# Redesigning a three-helix minibinder against a T9SS type A sorting domain-containing protein

The target is the T9SS type A sorting domain-containing protein from Coprobacter, possibly one domain of it.

Target sequence: MALGLISAFNSFFTSDTKIRYTLSEDVVNANLYIYNMQGTQIKNISGLSGGAGVITINGRELKAGMYIYTLIADGKEVDTKRMILTD

Starting binder, a minibinder and the first running best: DEVDEVADALFDRILAKVREILKDHPKVRRKVLSILREKMKGEIKSIVKIVVRELKALNGGGLDEAEYQEVLEEQYEIFEAKAEELVELFKAEQ

Backbone model:
């Protein structure tokens, strides 16, 4: 099982984006940060814990565009990936 | 145009992958391909437009070909994974 960010893409049947991740089971606290390409923080999703998880972003929360999302676990950057959201 | 050609090529790669995965499952294949044509083709076109726009903005109006191809390949992998999730959904419903 890969640790970090696995995938982020829109649902076929809703406008929601699902971000899938896996963290070590011993992780106590983690956040997902989303930035636009200019470096502005758009979203902070807190309270993530160890193991596998899925974060759902409502399709109307973010404008169409390119973003960077970064997984921080117990104060350390685990993974950073690019995602593209559509309307 | 060029965006359409790039998007069509990416979509064709996805279709070829799904056809191979489901070569022995024609009912599931037809259903999955129908959904991909209805919902994914337009999404890929939108993605390519956004990629071009955002990469040009980062490069002062120019498009770095190597960076563009890297992002397109990343998107192919994402769409492949998305298509495979759909495949598994409909195989489970058999």
């Amino acid at each position: 099982m890969a640790l970090g960010l696995i995938s982020a893409f829109n649902s076929f049947f809703t406008s929601d984006t699902k971000i899938r991740y896996t963290l070590s089971e011993d992780v106590v606290n983690a956040n997902l940060y989303i930035y636009n390409m200019q470096g502005t923080q758009i979203k902070n999703i807190s309270g993530l814990s160890g193991g596998a998880g899925v974060i759902t972003i409502n399709g109307r929360e973010l404008k169409a565009g390119m973003y960077i999302y970064t997984l921080i676990a117990d104060g350390k950057e685990v993974d950073t990936k690019r995602m593209i959201l559509t309307d | 145009d060029e965006v359409d050609e790039v998007a069509d090529a990416l979509f064709d790669r996805i279709l070829a992958k799904v056809r191979e995965i489901l070569k022995d499952h024609p009912k599931v294949r037809r259903k999955v391909l129908s959904i991909l044509r209805e919902k994914m083709k337009g999404e890929i076109k939108s993605i390519v437009k956004i990629v071009v726009r955002e990469l040009k903005a980062l490069n002062g109006g120019g498009l770095d070909e190597a960076e563009y191809q890297e992002v397109l390949e990343e998107q192919y992998e994402i769409f492949e994974a998305k298509a495979e999730e759909l495949v598994e959904l409909f195989k489970a419903e058999q």

Every structure, gain, loss and tie described here is a computational estimate, not a laboratory measurement.

## 1. Glu54 to Ala with Lys82 to Arg

Does combining Glu54 to Ala with Lys82 to Arg undermine what the running best already does well against the target? Glu54, on the binder's helix 2, rests against the target's Met66 and hydrogen-bonds to its backbone. Lys82, on helix 3, lies against the target's Phe9 and Phe12 and hydrogen-bonds to the backbone of Asn10.

Result: Yes, it undermines it, with a large predicted loss of binding. Ala54 still touches Met66 but has no hydrogen bond, while the new Arg82 keeps all of the lysine's contacts. The missing hydrogen bond is a likely contributor, since alanine has no polar group to offer, but this pair alone can't divide the blame. The running best stays as it is.

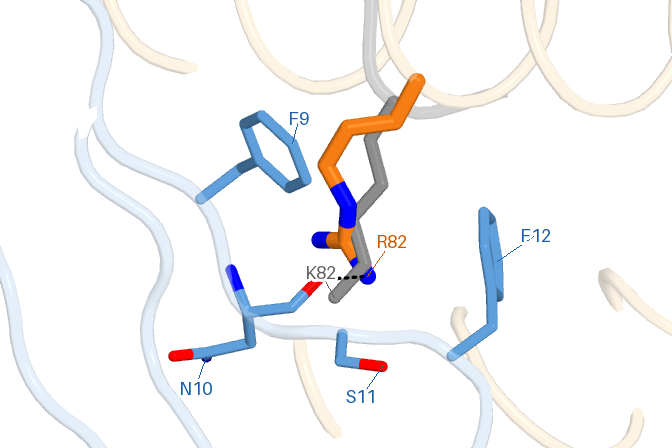
Binder Lys82 to Arg near the target's Phe9, Asn10, Ser11 and Phe12; the old side chain is gray, the new one orange and the target's residues blue. Only one of the repeated predictions is pictured each time, with dashes for its possible hydrogen bonds; the text follows the consensus of the predictions, so the two can differ.

## 2. Glu54 to Ala

Does Glu54 to Ala, made alone, strengthen the binding of the binder to the target? The glutamate is the same one on helix 2, touching the target's Met66 and hydrogen-bonding to its backbone.

Result: No, binding is predicted to get much weaker. Ala54 keeps some contact with Met66 and loses the hydrogen bond. Elsewhere, the binder's Val51 gains contact with the target's Ile84, and Glu85 loses contact with Phe9. Here the substitution is isolated, so losing Glu54 is enough by itself for a large predicted drop. The likely reason is the lost polar group. The variant is set aside.

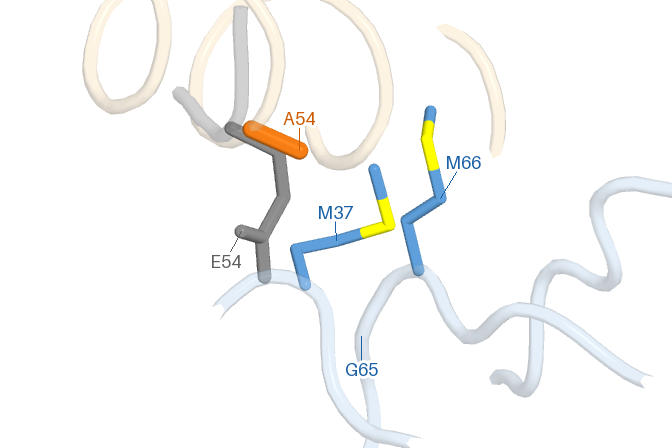
Binder Glu54 to Ala, with the target's Met37, Gly65 and Met66.

## 3. Val71 to Ser

Thinking about Val71 to Ser for the binder. Worth it? Val71 is on helix 3, where its nonpolar side chain lies against the target's Arg82.

Result: Probably not; binding is predicted to fall. Ser71 makes no lasting contact with the target. Among the neighbors, the binder's Ile35 picks up the target's Phe13, while Ile50 loses Thr86. Serine is smaller and more polar than valine, so it probably offers too little nonpolar surface to cover the arginine's side chain. Val71 remains in the running best.

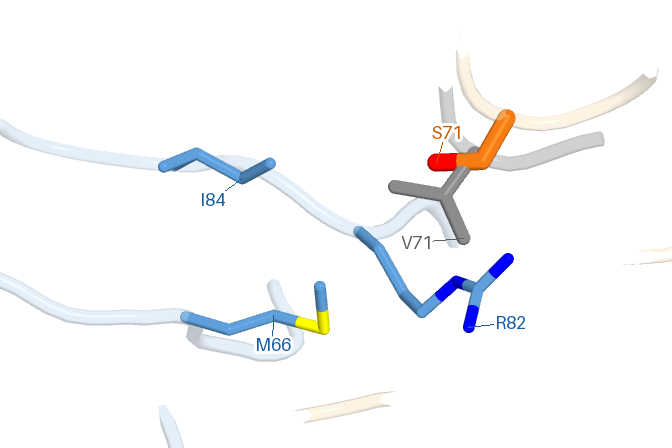
Binder Val71 to Ser, with the target's Met66, Arg82 and Ile84.

## 4. Arg53 to Met

Does Arg53 to Met undermine what the running best already does well? Arg53 is on helix 2 and only grazes the target's Ala64 and Gly65.

Result: No, it keeps pace; predicted binding is about the same. Met53 has no lasting contact with the target. The simplest inference is that the arginine contributes little here, so neither its charge nor its length is missed. With no gain to justify a change, the running best keeps Arg53.

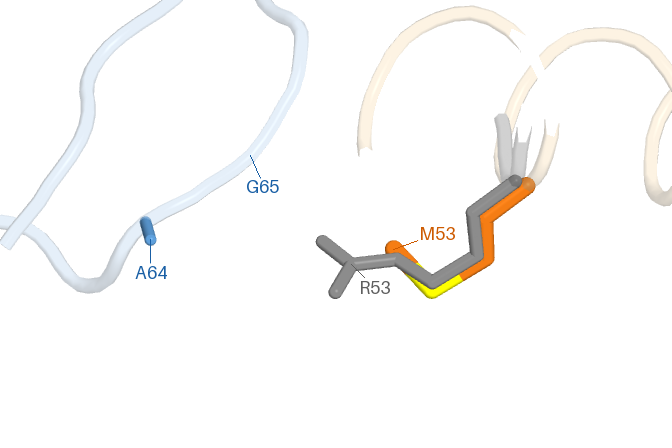
Binder Arg53 to Met, with the target's Ala64 and Gly65.

## 5. Lys82 to Ala

Does Lys82 to Ala strengthen the binding of the binder to the target? In the running best, this helix 3 lysine touches the target's Phe9 and Phe12 and hydrogen-bonds to the backbone of Asn10.

Result: No, binding is expected to get weaker. Ala82 still meets Phe12 but loses both Phe9 and the hydrogen bond. New contacts appear elsewhere: the binder's Glu43 touches and hydrogen-bonds to the target's Thr86, and Val51 reaches Ile84. They don't appear to compensate. Alanine is short and its side chain can't hydrogen-bond, which plausibly explains the drop. Lys82 stays.

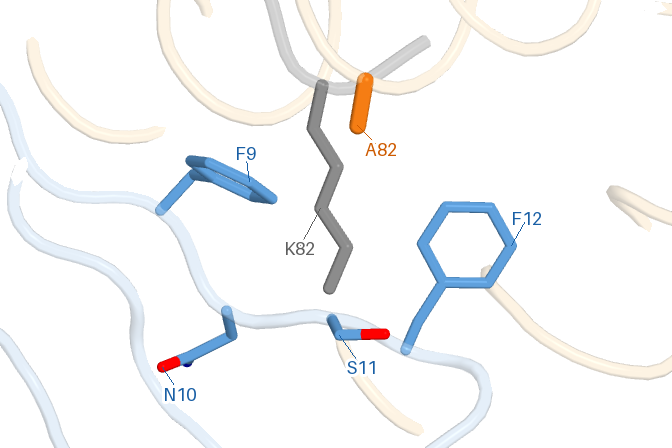
Binder Lys82 to Ala, with the target's Phe9, Asn10, Ser11 and Phe12.

## 6. Lys39 to Gln

Thinking about Lys39 to Gln for the binder. Worth it? Lys39 is on helix 2, with its side chain against the target's Phe12.

Result: Not for binding; no real change is expected. Gln39 keeps the contact with Phe12. Glutamine is also fairly long and flexible, so it can probably cover the ring much as lysine does, and the positive charge seems to matter little. The running best is unchanged.

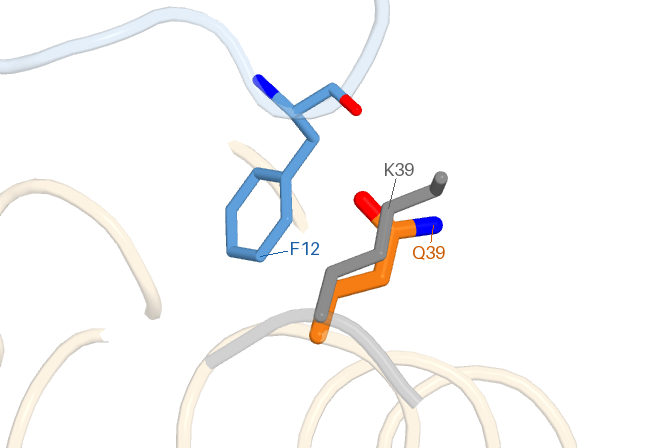
Binder Lys39 to Gln beside the target's Phe12.

## 7. Leu86 to Trp

Does Leu86 to Trp undermine what the running best already does well? Leu86, on helix 3, fits against the target's Phe12 and Phe13, so the variant places a large aromatic ring among aromatic neighbors.

Result: Yes, it undermines it, and binding is predicted to be weaker. Trp86 still touches both phenylalanines, but nearby the binder's Leu36 and Lys39 lose Phe12, and Glu85 loses Phe9. Glu43 gains contact and a hydrogen bond with Thr86, and Val51 gains Ile84. A reasonable inference is that tryptophan's bulk crowds its neighbors away from Phe12. Leu86 is retained.

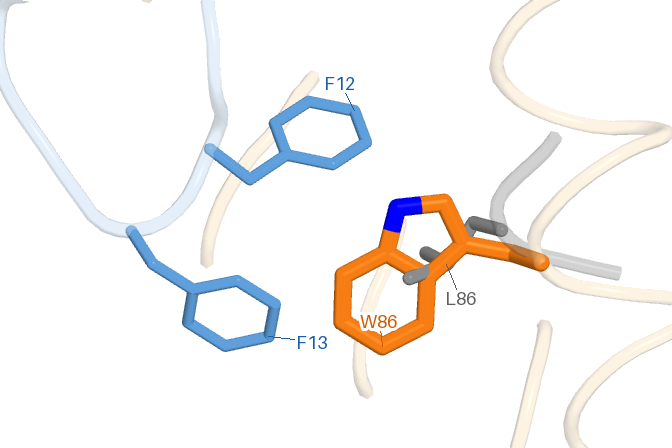
Binder Leu86 to Trp, with the target's Phe12 and Phe13.

## 8. Val51 to Ala

Does Val51 to Ala strengthen the binding of the binder to the target? Val51 is on helix 2 and makes only marginal contact with the target's Met66 and Ile84.

Result: Yes, it is predicted to strengthen binding. Ala51 touches the same two residues just as lightly, so its own contacts don't explain the gain. The changes lie elsewhere. On helix 3, Glu70 forms a salt bridge with the target's Arg82, while Glu74 touches Lys81 and hydrogen-bonds to the backbone of Arg82. In exchange, Ser46 and Ile50 lose Thr86, and Lys82 loses Phe9. Perhaps the smaller side chain lets the binder settle differently, but that is tentative. This variant becomes the running best.

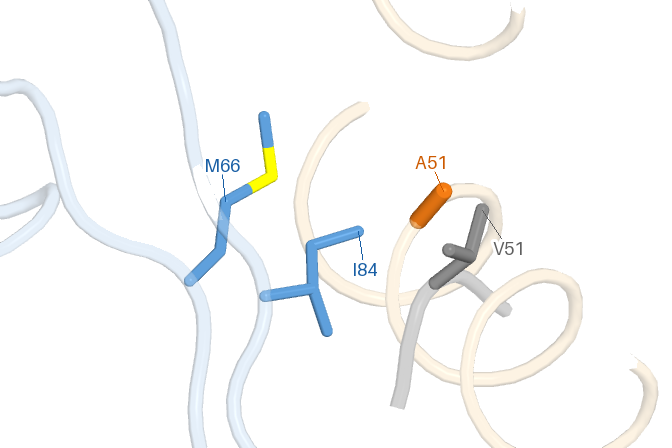
Binder Val51 to Ala, with the target's Met66 and Ile84.

## 9. Lys82 to Ser

Thinking about Lys82 to Ser for the binder. Worth it? In the new running best, Lys82 lies against the target's Asn10 and Phe12.

Result: Not for binding; the prediction is about the same. Ser82 touches Phe12 and hydrogen-bonds to the backbone of Asn10, and the binder's Glu43 gains a hydrogen bond to Thr86. Serine is nearly as small as alanine, but it has a polar group, which may be why it holds level here. The comparison with Lys82 to Ala is imperfect, because that variant was built before Ala51 was in place. Lys82 stays in the running best.

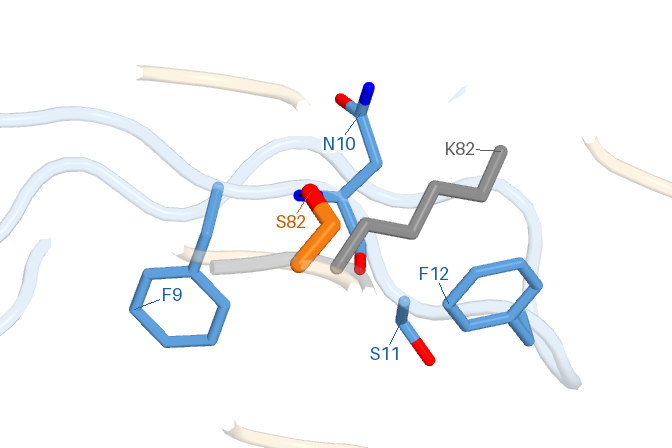
Binder Lys82 to Ser, with the target's Phe9, Asn10, Ser11 and Phe12.

## 10. Glu74 to Gln with Lys82 to Met

Does pairing Glu74 to Gln with Lys82 to Met undermine what the running best already does well? Glu74, on helix 3, touches the target's Lys81, hydrogen-bonds to the backbone of Arg82 and forms a salt bridge with that same arginine. Lys82 rests against Asn10 and Phe12.

Result: Yes, it undermines it, with a large predicted loss. Gln74 keeps the contact with Lys81 and the backbone hydrogen bond but, being neutral, loses the salt bridge. Met82 touches Phe9, Asn10 and Phe12. Glu43 gains a hydrogen bond to Thr86, and Glu85 loses Phe9. The lost negative charge opposite Arg82 is a plausible cause, though the two substitutions can't be separated. Neither is carried forward.

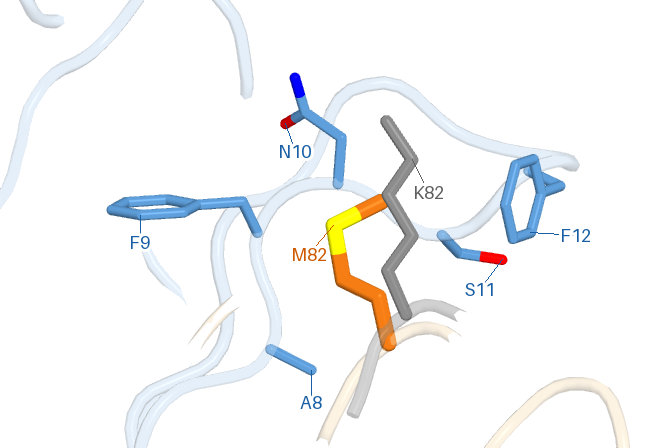
Binder Lys82 to Met, with the target's Ala8, Phe9, Asn10, Ser11 and Phe12.

## 11. Met40 to Tyr with Glu74 to Lys

Does combining Met40 to Tyr with Glu74 to Lys strengthen the binding of the binder to the target? Met40, on helix 2, lies against the target's Phe12. Glu74 has the contacts with Lys81 and Arg82 described above.

Result: No, binding is predicted to get much weaker. Neither new side chain is placed reliably in the model, so there are no new contacts to interpret. Charge offers one likely reason: Lys74 puts a positive group where the target already presents Lys81 and Arg82. How much Tyr40 adds to the loss is unknown. The running best keeps Met40 and Glu74.

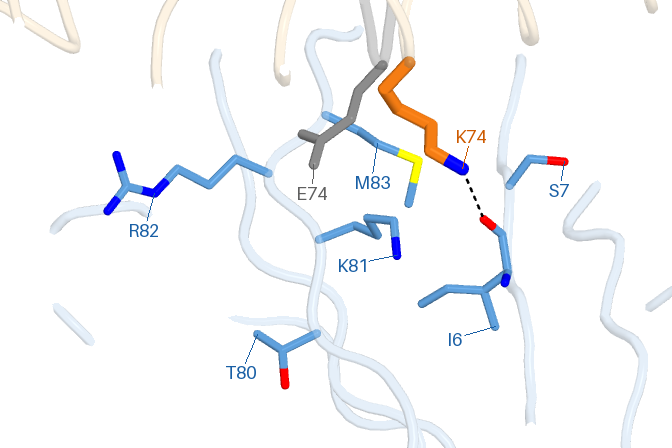
Binder Glu74 to Lys, with the target's Ile6, Ser7, Thr80, Lys81, Arg82 and Met83.

## 12. Leu58 to Tyr with Glu74 to Tyr

Thinking about Leu58 to Tyr together with Glu74 to Tyr for the binder. Worth it? Leu58, near the end of helix 2, touches the target's Met37. Glu74 again faces Lys81 and Arg82.

Result: Probably not; binding is predicted to fall. Tyr58 still touches Met37. Tyr74 touches Lys81 and gains a hydrogen bond to the target's Tyr69, but loses its links to Arg82. Nearby, Glu70 loses its salt bridge with Arg82, and Gln75 loses hydrogen bonds to the backbones of Arg82 and Ile84. Ser46 gains Thr86 and Lys82 gains Phe9. Tyrosine is uncharged at ordinary pH, so it probably can't replace glutamate beside an arginine. The pair is dropped, with the share of each substitution unresolved.

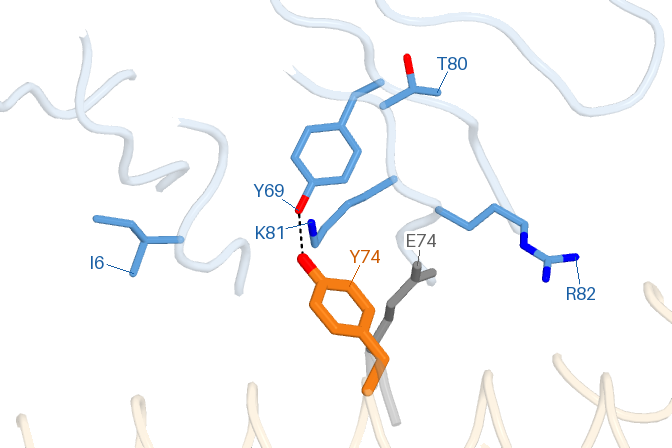
Binder Glu74 to Tyr, with the target's Ile6, Tyr69, Thr80, Lys81 and Arg82.

## 13. Glu70 to Asn

Does Glu70 to Asn undermine what the running best already does well? Glu70, on helix 3, forms a salt bridge with the target's Arg82.

Result: Yes, it undermines it, and weaker binding is predicted. Asn70 merely brushes Arg82. Around it, Gln75 loses its hydrogen bond to the backbone of Ile84, Ile78 loses Met83, and Lys82 exchanges Asn10 for Phe9. Asparagine is polar but neutral, so the missing negative charge is the likely reason. Because this substitution is made alone, the predicted loss belongs to position 70. Glu70 stays.

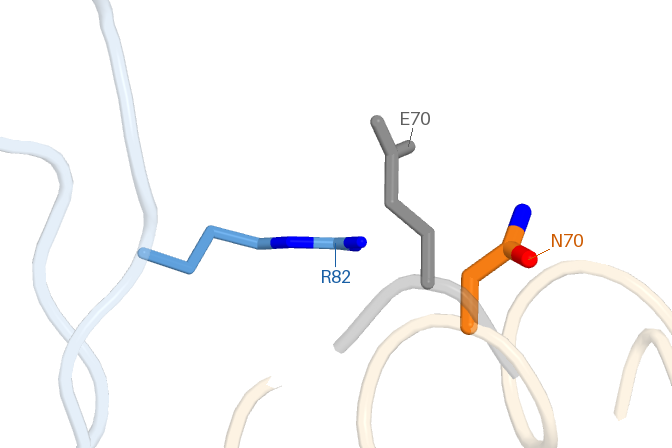
Binder Glu70 to Asn, with the target's Arg82.

## 14. Lys82 to Arg

Does Lys82 to Arg, now made alone, strengthen the binding of the binder to the target? The lysine lies against the target's Asn10 and Phe12.

Result: No, binding is predicted to stay about the same. The binder's Arg82 touches the same two residues, while Glu85 loses Phe9. Arginine and lysine are both long and positively charged, which probably makes them interchangeable here. The running best keeps its lysine.

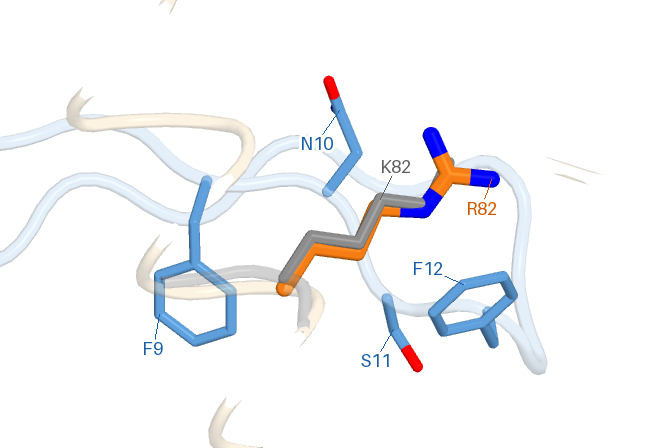
Binder Lys82 to Arg in the Ala51 background, with the target's Phe9, Asn10, Ser11 and Phe12.

## 15. Ile78 to Ser

Thinking about Ile78 to Ser for the binder. Worth it? Ile78 is on helix 3, with its nonpolar side chain against the target's Ala8 and Met83.

Result: Probably, yes. A gain in binding is predicted. Ser78 touches the target's Ser7 and hydrogen-bonds to the backbone of Ala8. Nearby, Lys82 regains Phe9 and Glu85 forms a salt bridge with Lys18, while Gln75 loses its hydrogen bond to the backbone of Ile84. A small polar side chain probably suits this spot because it can pair with the target's backbone, which isoleucine's cannot. Ser78 joins the running best.

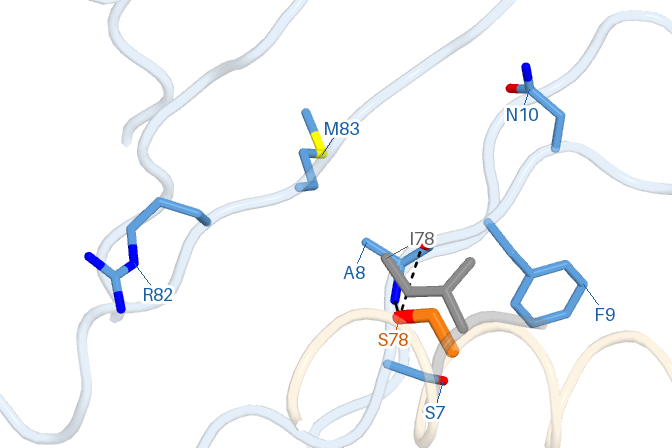
Binder Ile78 to Ser, with the target's Ser7, Ala8, Phe9, Asn10, Arg82 and Met83.

## 16. Asp1 to Ser with Ala81 to Val

Does combining Asp1 to Ser with Ala81 to Val undermine what the running best already does well? Asp1 is in the loop at the start of the binder and has no lasting contact with the target. Ala81, on helix 3, touches the target's Phe9.

Result: No, it builds on it, with a predicted gain in binding. Ser1 still makes no lasting contact. Val81 keeps Phe9 and adds Ser7, and on helix 2 Ile50 gains Gly65. Valine's larger nonpolar surface is a plausible source of the gain, but the two substitutions are never tested apart. Both enter the running best.

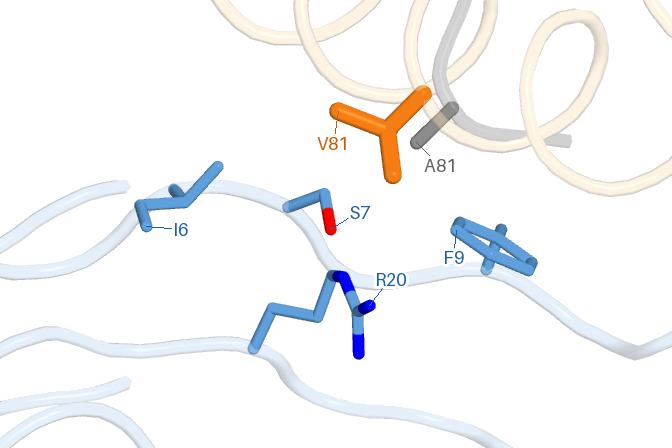
Binder Ala81 to Val, with the target's Ile6, Ser7, Phe9 and Arg20.

## 17. Glu77 to Thr with Lys82 to Phe

Does combining Glu77 to Thr with Lys82 to Phe strengthen the binding of the binder to the target? Glu77, on helix 3, forms a salt bridge with the target's Lys81. Lys82 now touches Phe9 and Phe12 and hydrogen-bonds to the backbone of Asn10.

Result: No, binding is predicted to get much weaker. Thr77 has no lasting contact, and Phe82 keeps only Phe9. Val71 loses Met66, Glu85 loses its salt bridge with Lys18, and Leu86 loses Phe12. New contacts from Glu43 and Ile50 to Thr86 don't appear to compensate. Both substitutions remove a charged group that was in use, which probably matters, although their shares can't be told apart. The running best is unchanged.

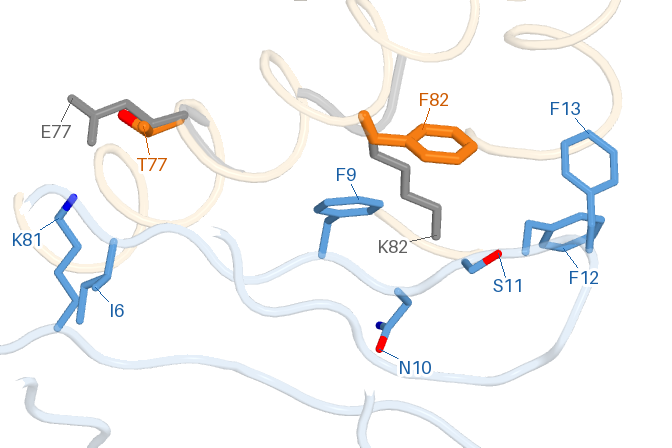
Binder Glu77 to Thr and Lys82 to Phe, with the target's Ile6, Phe9, Asn10, Ser11, Phe12, Phe13 and Lys81.

## 18. Glu43 to Tyr with Glu74 to Tyr

Thinking about Glu43 to Tyr together with Glu74 to Tyr for the binder. Worth it? Glu43, on helix 2, just reaches the target's Asn10 and Thr86. Glu74 touches Lys81 and is tied to Arg82 by a salt bridge and a backbone hydrogen bond.

Result: Probably not; a large fall in binding is predicted. Tyr43 makes fuller contact with Asn10 and Thr86 and hydrogen-bonds to the backbone of Asn10. Tyr74, however, keeps only Lys81. Val71 loses Met66 and Ser78 loses Ser7, while Ile35, Ile50 and Glu67 gain contacts with Phe12, Thr86 and Arg82 respectively. Losing the negative charge at position 74 again looks costly, though the pairing leaves room for doubt. Neither tyrosine is kept.

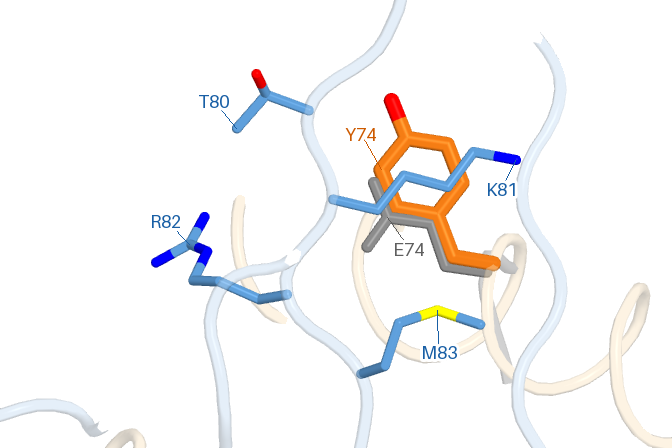
Binder Glu74 to Tyr in the later running best, with the target's Thr80, Lys81, Arg82 and Met83.

## The overall best design

The final running best carries Asp1 to Ser, Val51 to Ala, Ile78 to Ser and Ala81 to Val. Its predicted binding is far better than that of the starting design.

Final binder: SEVDEVADALFDRILAKVREILKDHPKVRRKVLSILREKMKGEIKSIVKIAVRELKALNGGGLDEAEYQEVLEEQYESFEVKAEELVELFKAEQ

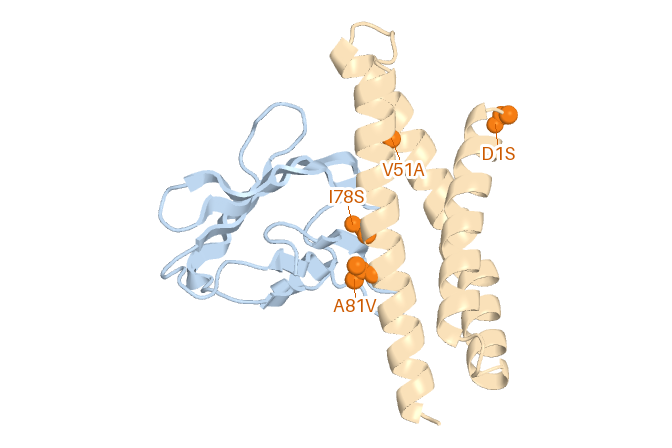
The whole final complex, with the target in pale blue, the binder in pale orange and the side chains that differ from the start shown as orange spheres.

## What this target wants from a binder

The predictions favor negative charge on helix 3, facing the target's Lys81 and Arg82. Glu70 has the clearest support, since replacing it alone weakens predicted binding. Glu74 loses in every variant that changes it, whether to glutamine, lysine or tyrosine, but always alongside another substitution. Glu77 is lost only in a pair. In the final model, Glu67 also pairs with Arg82, and Glu85 with Lys18 and Arg20; neither is tested directly.

On helix 2, the predictions strongly favor keeping Glu54 beside Met66. Alanine there is costly even on its own.

Position 82 seems to need a side chain that can hydrogen-bond near Phe9, Asn10 and Phe12. Lysine, arginine and serine are predicted to be about equal, and alanine is worse. Methionine and phenylalanine appear only in pairs that do much worse, so the case against them is suggestive.

Shape matters too. Leucine is favored over tryptophan at 86, against Phe12 and Phe13, and valine over serine at 71. Small residues are favored at 51, where alanine helps, and at 78, where serine can reach the backbone of Ala8. Valine at 81 looks useful beside Ser7 and Phe9, although its gain arrives together with the change at position 1.

Lys39 and Arg53 look tolerant, so they are reasonable places to adjust other properties. What the predictions advise against is removing negative charge near Lys81 and Arg82, adding positive charge there, or forcing extra bulk against Phe12.